Recognition of an archaeal TFIIS-type protein by a minibinder

The site on this TFIIS-type domain-containing protein from a Candidatus Woesearchaeota archaeon posed a mixed chemical problem. An exposed strand offered backbone hydrogen bonds, but around it lay greasy methionines, aromatic rings, and lysines and arginines with nonpolar stems and charged tips. A partner had to cover the nonpolar surface without leaving polar groups unsatisfied.

Target sequence: MISMSKLPENMDNLLYFTRRSNGDGKIIAWVNKQECQKCHKAKLGKPVEKGKVKMRAKEYVCPACGFTEDMKTHDESQQLIIIYTCPHCKKEGEATTLYKRKNFQGVQAYVFSCTECGQKIPITKKMKEIKSKDEPDLED

Starting binder, 91 residues: VNEDEEEYDMEFEDGEDGFEMEFNEGDGSVEMYFDSDSDSESRRIFREIYRILRRLSRSKRREFANEFMYSAESKEGLRRLRDFARRLARQ

Predicted structure:
Amino acid sequence: MISMSKLPENMDNLLYFTRRSNGDGKIIAWVNKQECQKCHKAKLGKPVEKGKVKMRAKEYVCPACGFTEDMKTHDESQQLIIIYTCPHCKKEGEATTLYKRKNFQGVQAYVFSCTECGQKIPITKKMKEIKSKDEPDLED
Amino acid sequence: VNEDEEEYDMEFEDGEDGFEMEFNEGDGSVEMYFDSDSDSESRRIFREIYRILRRLSRSKRREFANEFMYSAESKEGLRRLRDFARRLARQ
């Protein structure tokens, strides 16, 4: 059973949060906001104009000083913090991995390894089953 | 459309393998996902939560996200989330 005392207190300092299950496995993962490297007075986040968040922005912005950073560059330097119950061995654990999706068995996923059994566990953007390379492809 | 100039910040998918909703609260991103057998009650509840959330303010979506962070992953937990969303909508 995943310990709830390890979760962030609330969403205020998070860039990303996900919670999902897959059979006996469970995953909770998040990414913290980072302090602005220019002014150190606020954390980087998506731009907000007239009270509305610009959801499709390609940069983060410091709300205090206006410093911007490319969103992909920033994200791919961040750590994804993970609390999980392994779907393979059923043991609970904690992990970190880069907040960067990579190709894993034909899908884009964040990937980490179970600290107990060593098997890889993917976190996909959608609840899609990852295609097994063990399934025969159509050769036609 | 021309009448609705607000940027949509929510996505919903009702798939074979479960239900997923992606939404933004404040300037953060939340993926809400329920791995279920596509039972009709769960689908109705999840769709109702989506309908409520898309009408909530940013701060109320943040309150919902905080509740979601600690919710149970079960039909009972989904019902409690729906009830919580309904309460937020009445404020």

All structures and binding effects described here came from computation, not measurement. In the starting model, the binder's third strand paired with target Leu15 and Phe17, while its second helix lay against the stretch from target Met4 to Arg19. Each variant was made by mutating the best binder so far, called the parent, and was compared with it.

1. E20Y and F68Y were made together. Binder Glu20, in the second strand, had touched target Lys126 and hydrogen-bonded to the Met127 backbone; binder Phe68, in the second helix, had rested on target Phe17 and Arg19. The predicted effect was stronger binding, and this variant became the parent. Tyr20 lay against target Lys125 and Lys126, while Tyr68 kept the old contacts. A ring may suit those lysine stems, although neither mutation was tested alone.

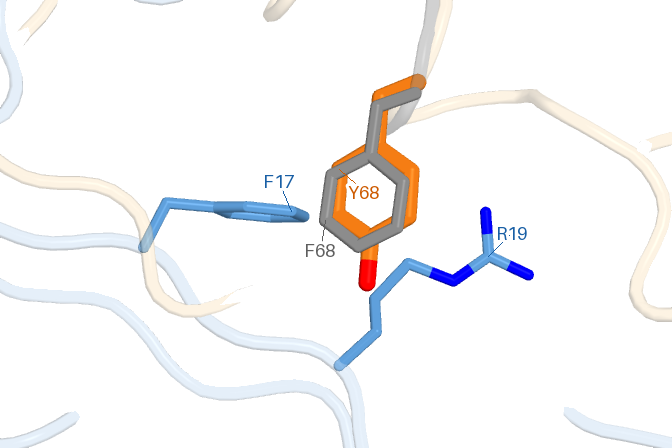
F68Y beside target Phe17 and Arg19, with the old side chain gray, the new one orange and target residues blue. The close-ups each come from a single predicted structure, whose polar contacts are dashed; the text goes by what most predictions agree on, which may be fewer bonds.

2. N24F replaced a second-strand residue touching target Met55, and Y70W a helix residue that contacted target Met4 and Leu7 and hydrogen-bonded to the Pro8 backbone. In prediction, the mutant looked like a large step backward. Both new rings kept their nonpolar partners, but Trp70 bonded to the target Glu9 backbone instead, and binder Ala65 lost target Met11. The pose shifted, perhaps to accommodate the bulk.

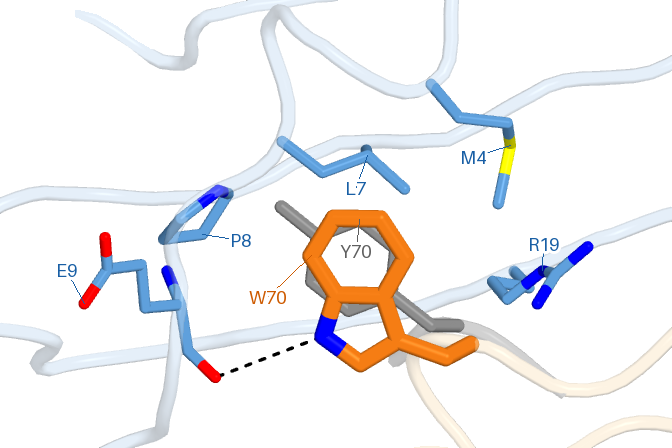
Y70W with target Met4, Leu7, Pro8, Glu9 and Arg19.

3. V30Q and R58S changed binder Val30, in the third strand against target Met11, and Arg58, in the second helix against target Val53. What they produced was much weaker predicted binding. Gln30 reached target Met11 and Phe17, while Ser58 only grazed target Gly51. Placing an amide on nonpolar surface and removing the arginine's reach could each have been costly.

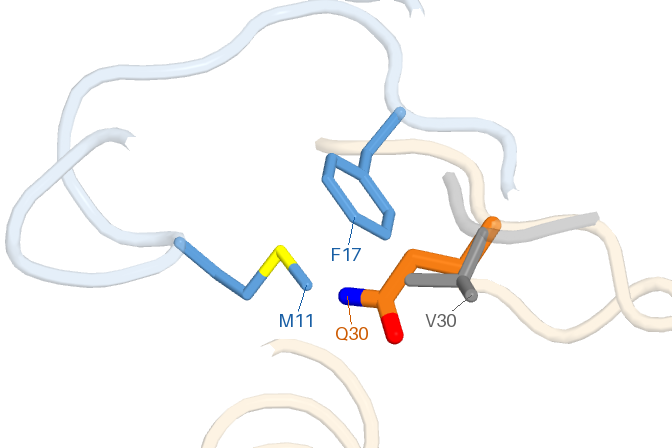
V30Q with target Met11 and Phe17.

4. E6D and E7D shortened binder loop residues, of which only Glu6 had brushed the target, at Arg56; Y68K replaced the ring on target Phe17 and Arg19. The expected effect was far weaker binding. No reliable binding arrangement emerged, so new contacts could not be read. A positive charge beside target Arg19, in place of a ring, was a plausible but unisolated cause.

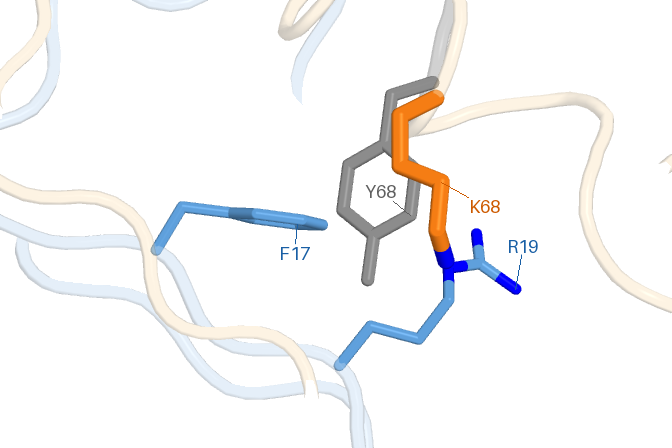
Y68K with target Phe17 and Arg19.

5. D9M changed a binder loop aspartate that scarcely met target Met55. As modelled, the mutant was a major setback. Met9 found no lasting partner, the pose moved, and binder Ser29 and Glu31 lost backbone bonds to target Leu15 and Thr18, respectively. The aspartate may have helped shape the loop, since its slight contact did not explain the loss.

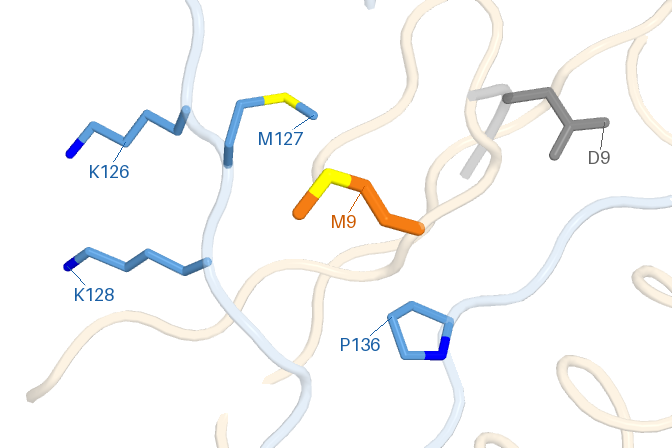
D9M with target Lys126, Met127, Lys128 and Pro136, the parent binder overlaid on the new pose.

6. E6A trimmed the binder loop glutamate that had brushed target Arg56. This left computed binding essentially unaltered, and the parent was retained. Ala6 made no persistent contact, suggesting that the glutamate had contributed little.

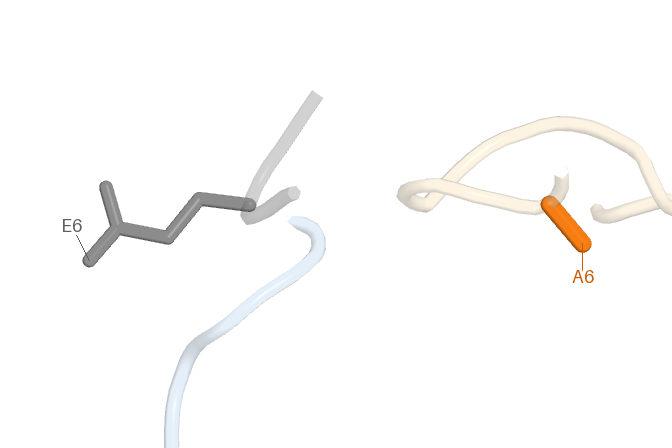
E6A, the parent binder overlaid on the new pose, with no target residue near enough to draw.

7. D9E lengthened the loop aspartate near target Met55, and E73L replaced a binder loop glutamate that formed salt bridges with target Arg19 and Lys26. The predicted consequence was much weaker binding. Glu9 had no stable partner, Leu73 still touched target Arg19 but could not pair with its charge, and the pose shifted. The lost salt bridges offered one explanation, but replacing Asp9 had already been unfavorable on its own.

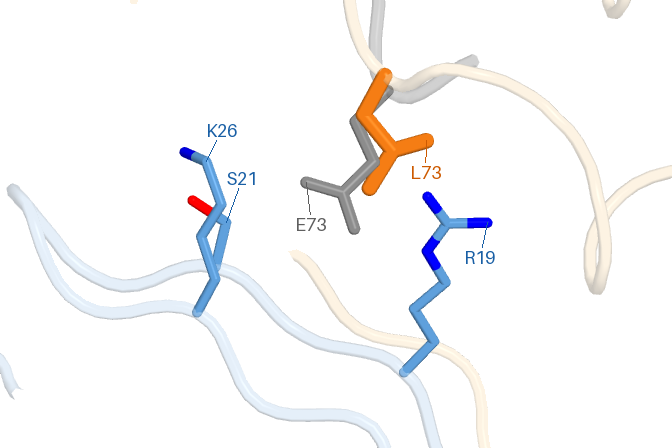
E73L with target Arg19, Ser21 and Lys26.

8. E7I and E11Y replaced binder glutamates in a loop and the first strand, neither in regular contact with the target. The predicted result looked like a step backward. Neither new side chain engaged the target. The pose shifted, adding a backbone bond from binder Phe19 to target Ser21 but giving up contacts with target Met11, Met55 and Lys126, so the effect was presumably indirect.

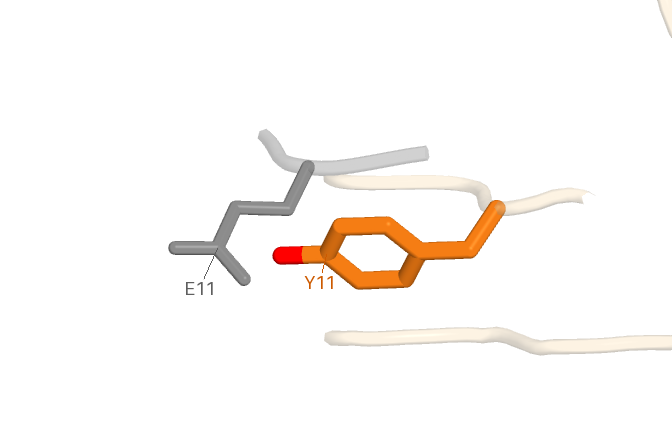
E11Y, the parent binder overlaid on the new pose, with no target residue within drawing range.

9. E13F put a ring in the binder's first strand, where the glutamate had leaned on target Lys126. What it produced was about the same modelled binding, and it was not kept. Phe13 only skimmed that lysine, apparently burying too little surface to help.

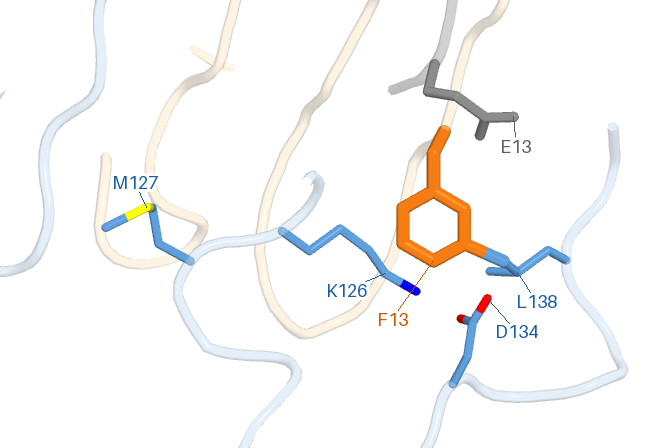
E13F with target Lys126, Met127, Asp134 and Leu138.

10. Y8E, in a binder loop, accompanied F12Y and D14E in the first strand; none of the old residues had held a target contact. The expected effect was stronger binding, and all three were carried forward. Glu8 grazed target Met55, Glu14 grazed target Met127, and Tyr12 remained unengaged. Elsewhere, binder Tyr20 gained target Met127 and binder Tyr70 bonded to the target Leu7 backbone. Subtly better seating may have been responsible, but no single mutation could be credited.

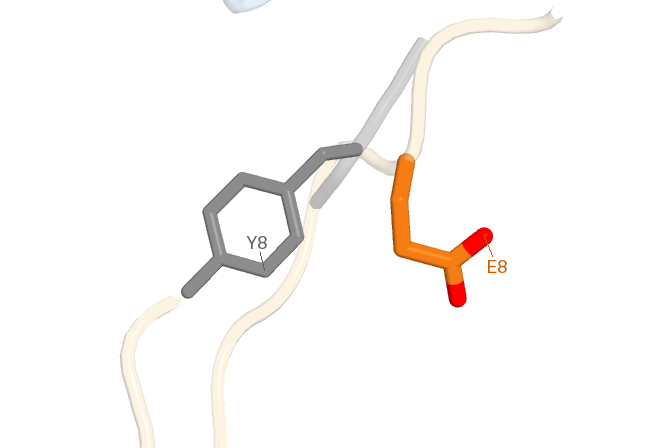
Y8E, with no target residue close enough to be shown.

11. S71V changed the loop serine after the binder's second helix, which hydrogen-bonded to target Arg19 through both backbone and side chain. The mutant showed a loss of modelled affinity. Val71 kept only the backbone bond, and binder Tyr70 lost its bond to target Leu7. The small hydroxyl probably suited the arginine better than a branched hydrocarbon did.

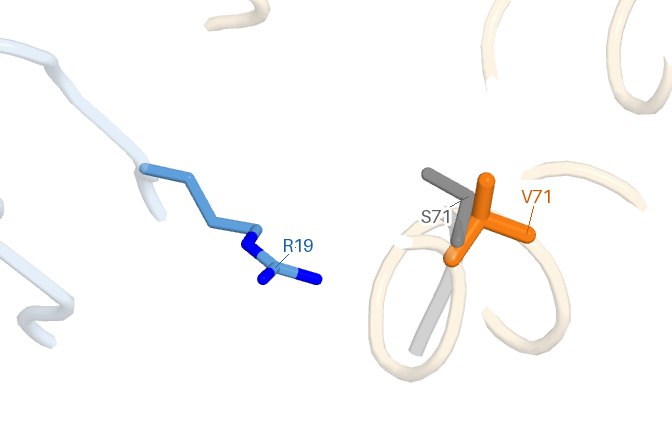
S71V beside target Arg19.

12. E13Y and G18A altered the binder's first and second strands, where Glu13 now rested on target Met127 and Gly18 just reached it. Together they gave far weaker predicted binding. The binder adopted a different pose, with Tyr13 on target Asn22 and Ala18 lightly touching target Ser21 and Met127. Since a ring at position 13 had been tolerated in an earlier parent, losing the glycine was suspect, though unproven.

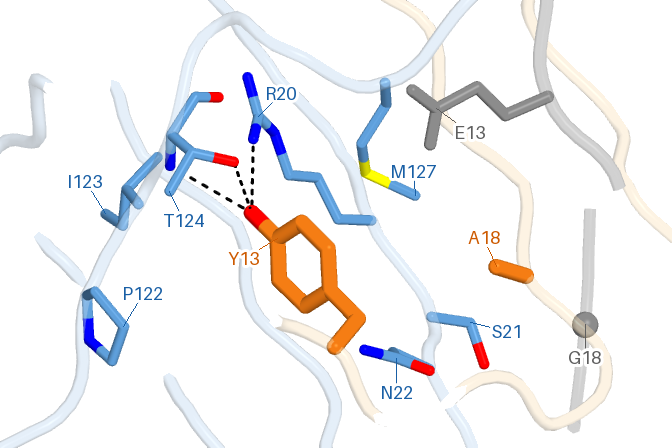
E13Y and G18A with target residues including Ser21, Asn22 and Met127, the parent binder overlaid on the new pose.

13. Y20E, E25M and Y68W changed binder Tyr20 on target Lys126 and Met127, loop Glu25 on target Met11, and Tyr68 on target Phe17 and Arg19. The computed effect was a large drop in affinity. Met25 and Trp68 preserved their predecessors' contacts, but Glu20 barely reached its neighbors, and the salt bridge from binder Glu11 to target Lys126 disappeared. This fitted a preference for a ring at position 20 without establishing it.

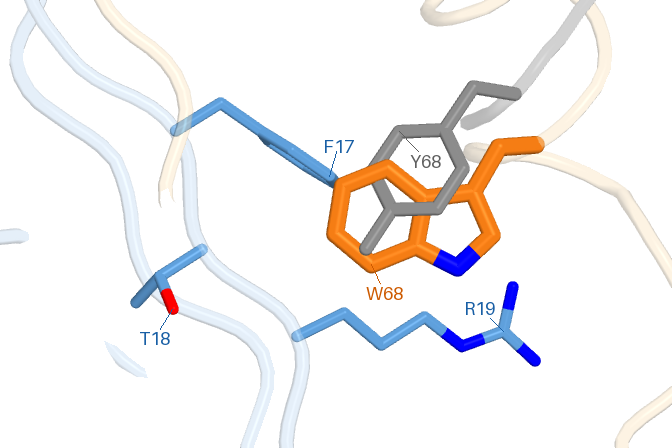
Y68W with target Phe17, Thr18 and Arg19.

14. E25T shortened the binder loop residue lying on target Met11. The mutant was predicted to be an improvement and became the parent. Thr25 hardly touched Met11, while nearby binder Asp27 gained contact with target Gly45. Removing a charge from beside the methionine, or letting the loop settle, may have outweighed the lost packing.

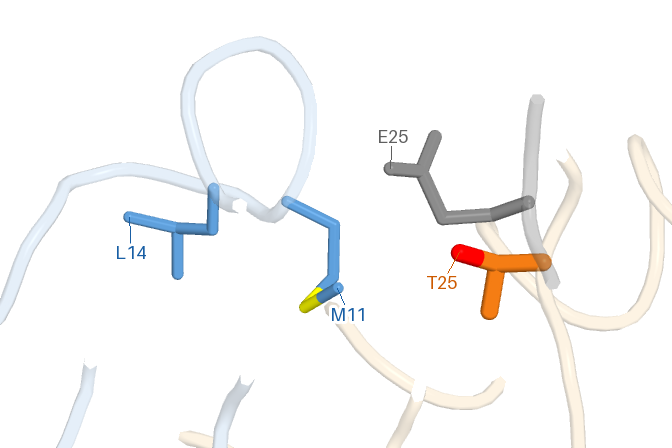
E25T with target Met11 and Leu14.

15. E7D changed an unengaged loop residue, A65H a helix alanine against target Met11, and Y70E the tyrosine that covered target Leu7 and bonded to the Leu7 and Pro8 backbones. What followed was much weaker computed binding. Asp7 remained unengaged, His65 touched target Met11 and Phe17, and Glu70 lost all sustained contact. Loss of the tyrosine's combined packing and hydrogen bonding seemed likeliest to matter, though the histidine may also have crowded the interface.

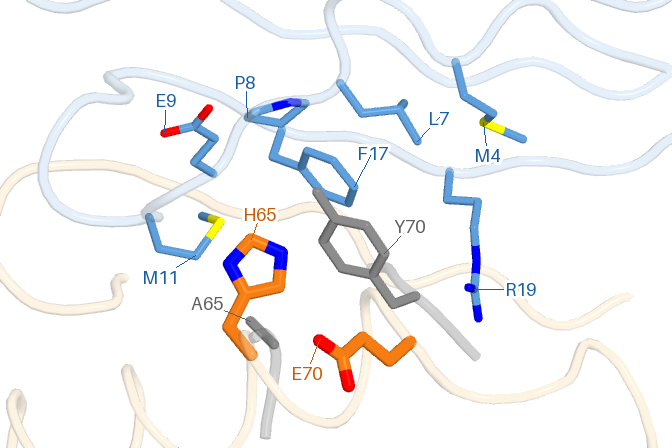
Y70E and A65H with target residues including Leu7, Pro8, Met11 and Phe17.

16. D27Y, N66H and Y68A were combined. Binder loop Asp27 had formed a salt bridge with target Lys33 and bonded to the Lys46 backbone; helix Asn66 had touched target Asn10 and bonded to the Met11 backbone; Tyr68 had covered target Phe17 and Arg19. The expected effect was far weaker binding. Tyr27 lay on target Asp12 and held Lys33 by a backbone bond, His66 and Ala68 made only glancing contacts, and strand pairing frayed. Any of these losses might have contributed.

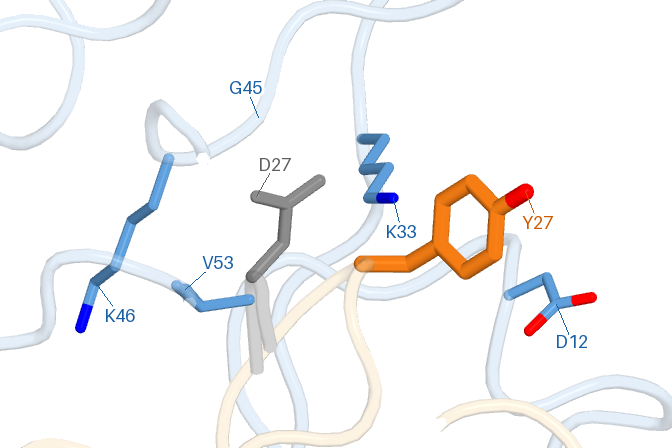
D27Y with target Asp12, Lys33, Gly45, Lys46 and Val53.

17. D27F replaced that same aspartate, and S29V a third-strand serine whose backbone paired with target Leu15 and Phe17. By prediction, this mutant looked considerably poorer. Val29 preserved the pairing, while Phe27 touched target Lys33 but lost the salt bridge and the bond to Lys46. Both variants with a ring here thus pointed toward a need for the carboxylate, though neither isolated it.

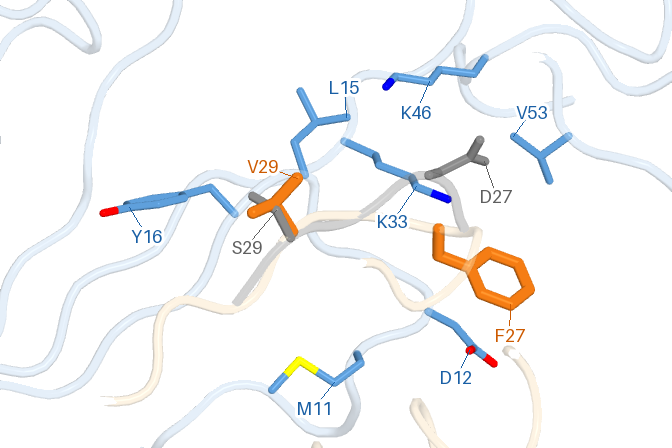
D27F and S29V with target residues including Leu15, Tyr16, Lys33 and Lys46.

18. M69Y changed the binder helix methionine nestled against target Asn10, Met11 and Phe17. What it produced was much weaker modelled binding. Tyr69 kept those contacts and added a hydrogen bond to the target Pro8 backbone, but binder Val30 and Arg62 lost target Met11, and binder Asn66 lost target Asn10. The rigid ring probably displaced neighbors that the flexible methionine had accommodated.

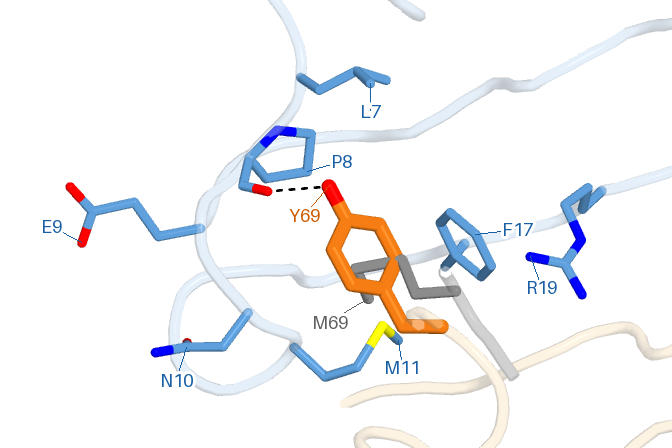
M69Y with target residues including Pro8, Asn10, Met11 and Phe17.

The best design was variant 14, carrying Y8E, F12Y, D14E, E20Y, E25T and F68Y. It was predicted to bind far better than the starting design, with a confidently modelled interface.

Final binder: VNEDEEEEDMEYEEGEDGFYMEFNTGDGSVEMYFDSDSDSESRRIFREIYRILRRLSRSKRREFANEYMYSAESKEGLRRLRDFARRLARQ

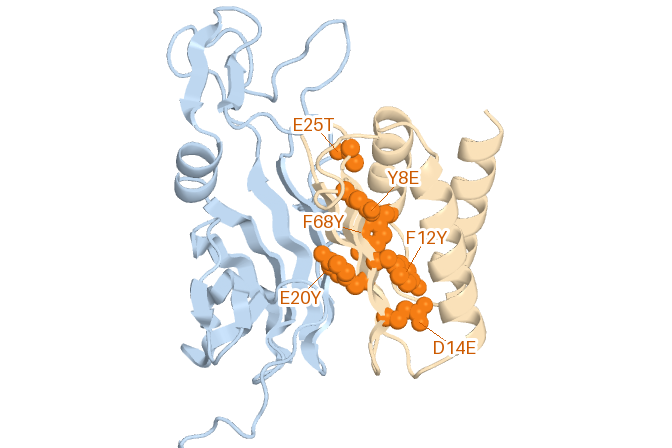
The final complex, with the target pale blue, the binder pale orange and side chains differing from the start as orange spheres.

For this target, the predictions favored backbone pairing from binder Ser29 and Glu31 to target Leu15 and Phe17, beside a closely fitted nonpolar patch. Small Val30 and Ala65 and flexible Met69 on the binder covered target Met11, with threonine preferred to glutamate nearby at position 25. Binder tyrosines appeared suited to position 20 against target Lys126 and Met127, position 68 against Phe17 and Arg19, and position 70 against Leu7.

Around that patch, the favored design matched the target's positive charges with carboxylates: binder Asp27 with target Lys33, Glu31 with Arg20 and Arg101, Glu73 with Arg19 and Lys26, and Glu11 with Lys126. Binder Asn66 and Ser71 supplied compact hydrogen-bonding groups. The clearest cautions, from single mutations, were against a ring in place of Met69, valine in place of Ser71 and methionine in place of Asp9. Combined mutations also argued, less decisively, against removing the tyrosine rings or exchanging paired carboxylates for hydrophobic bulk.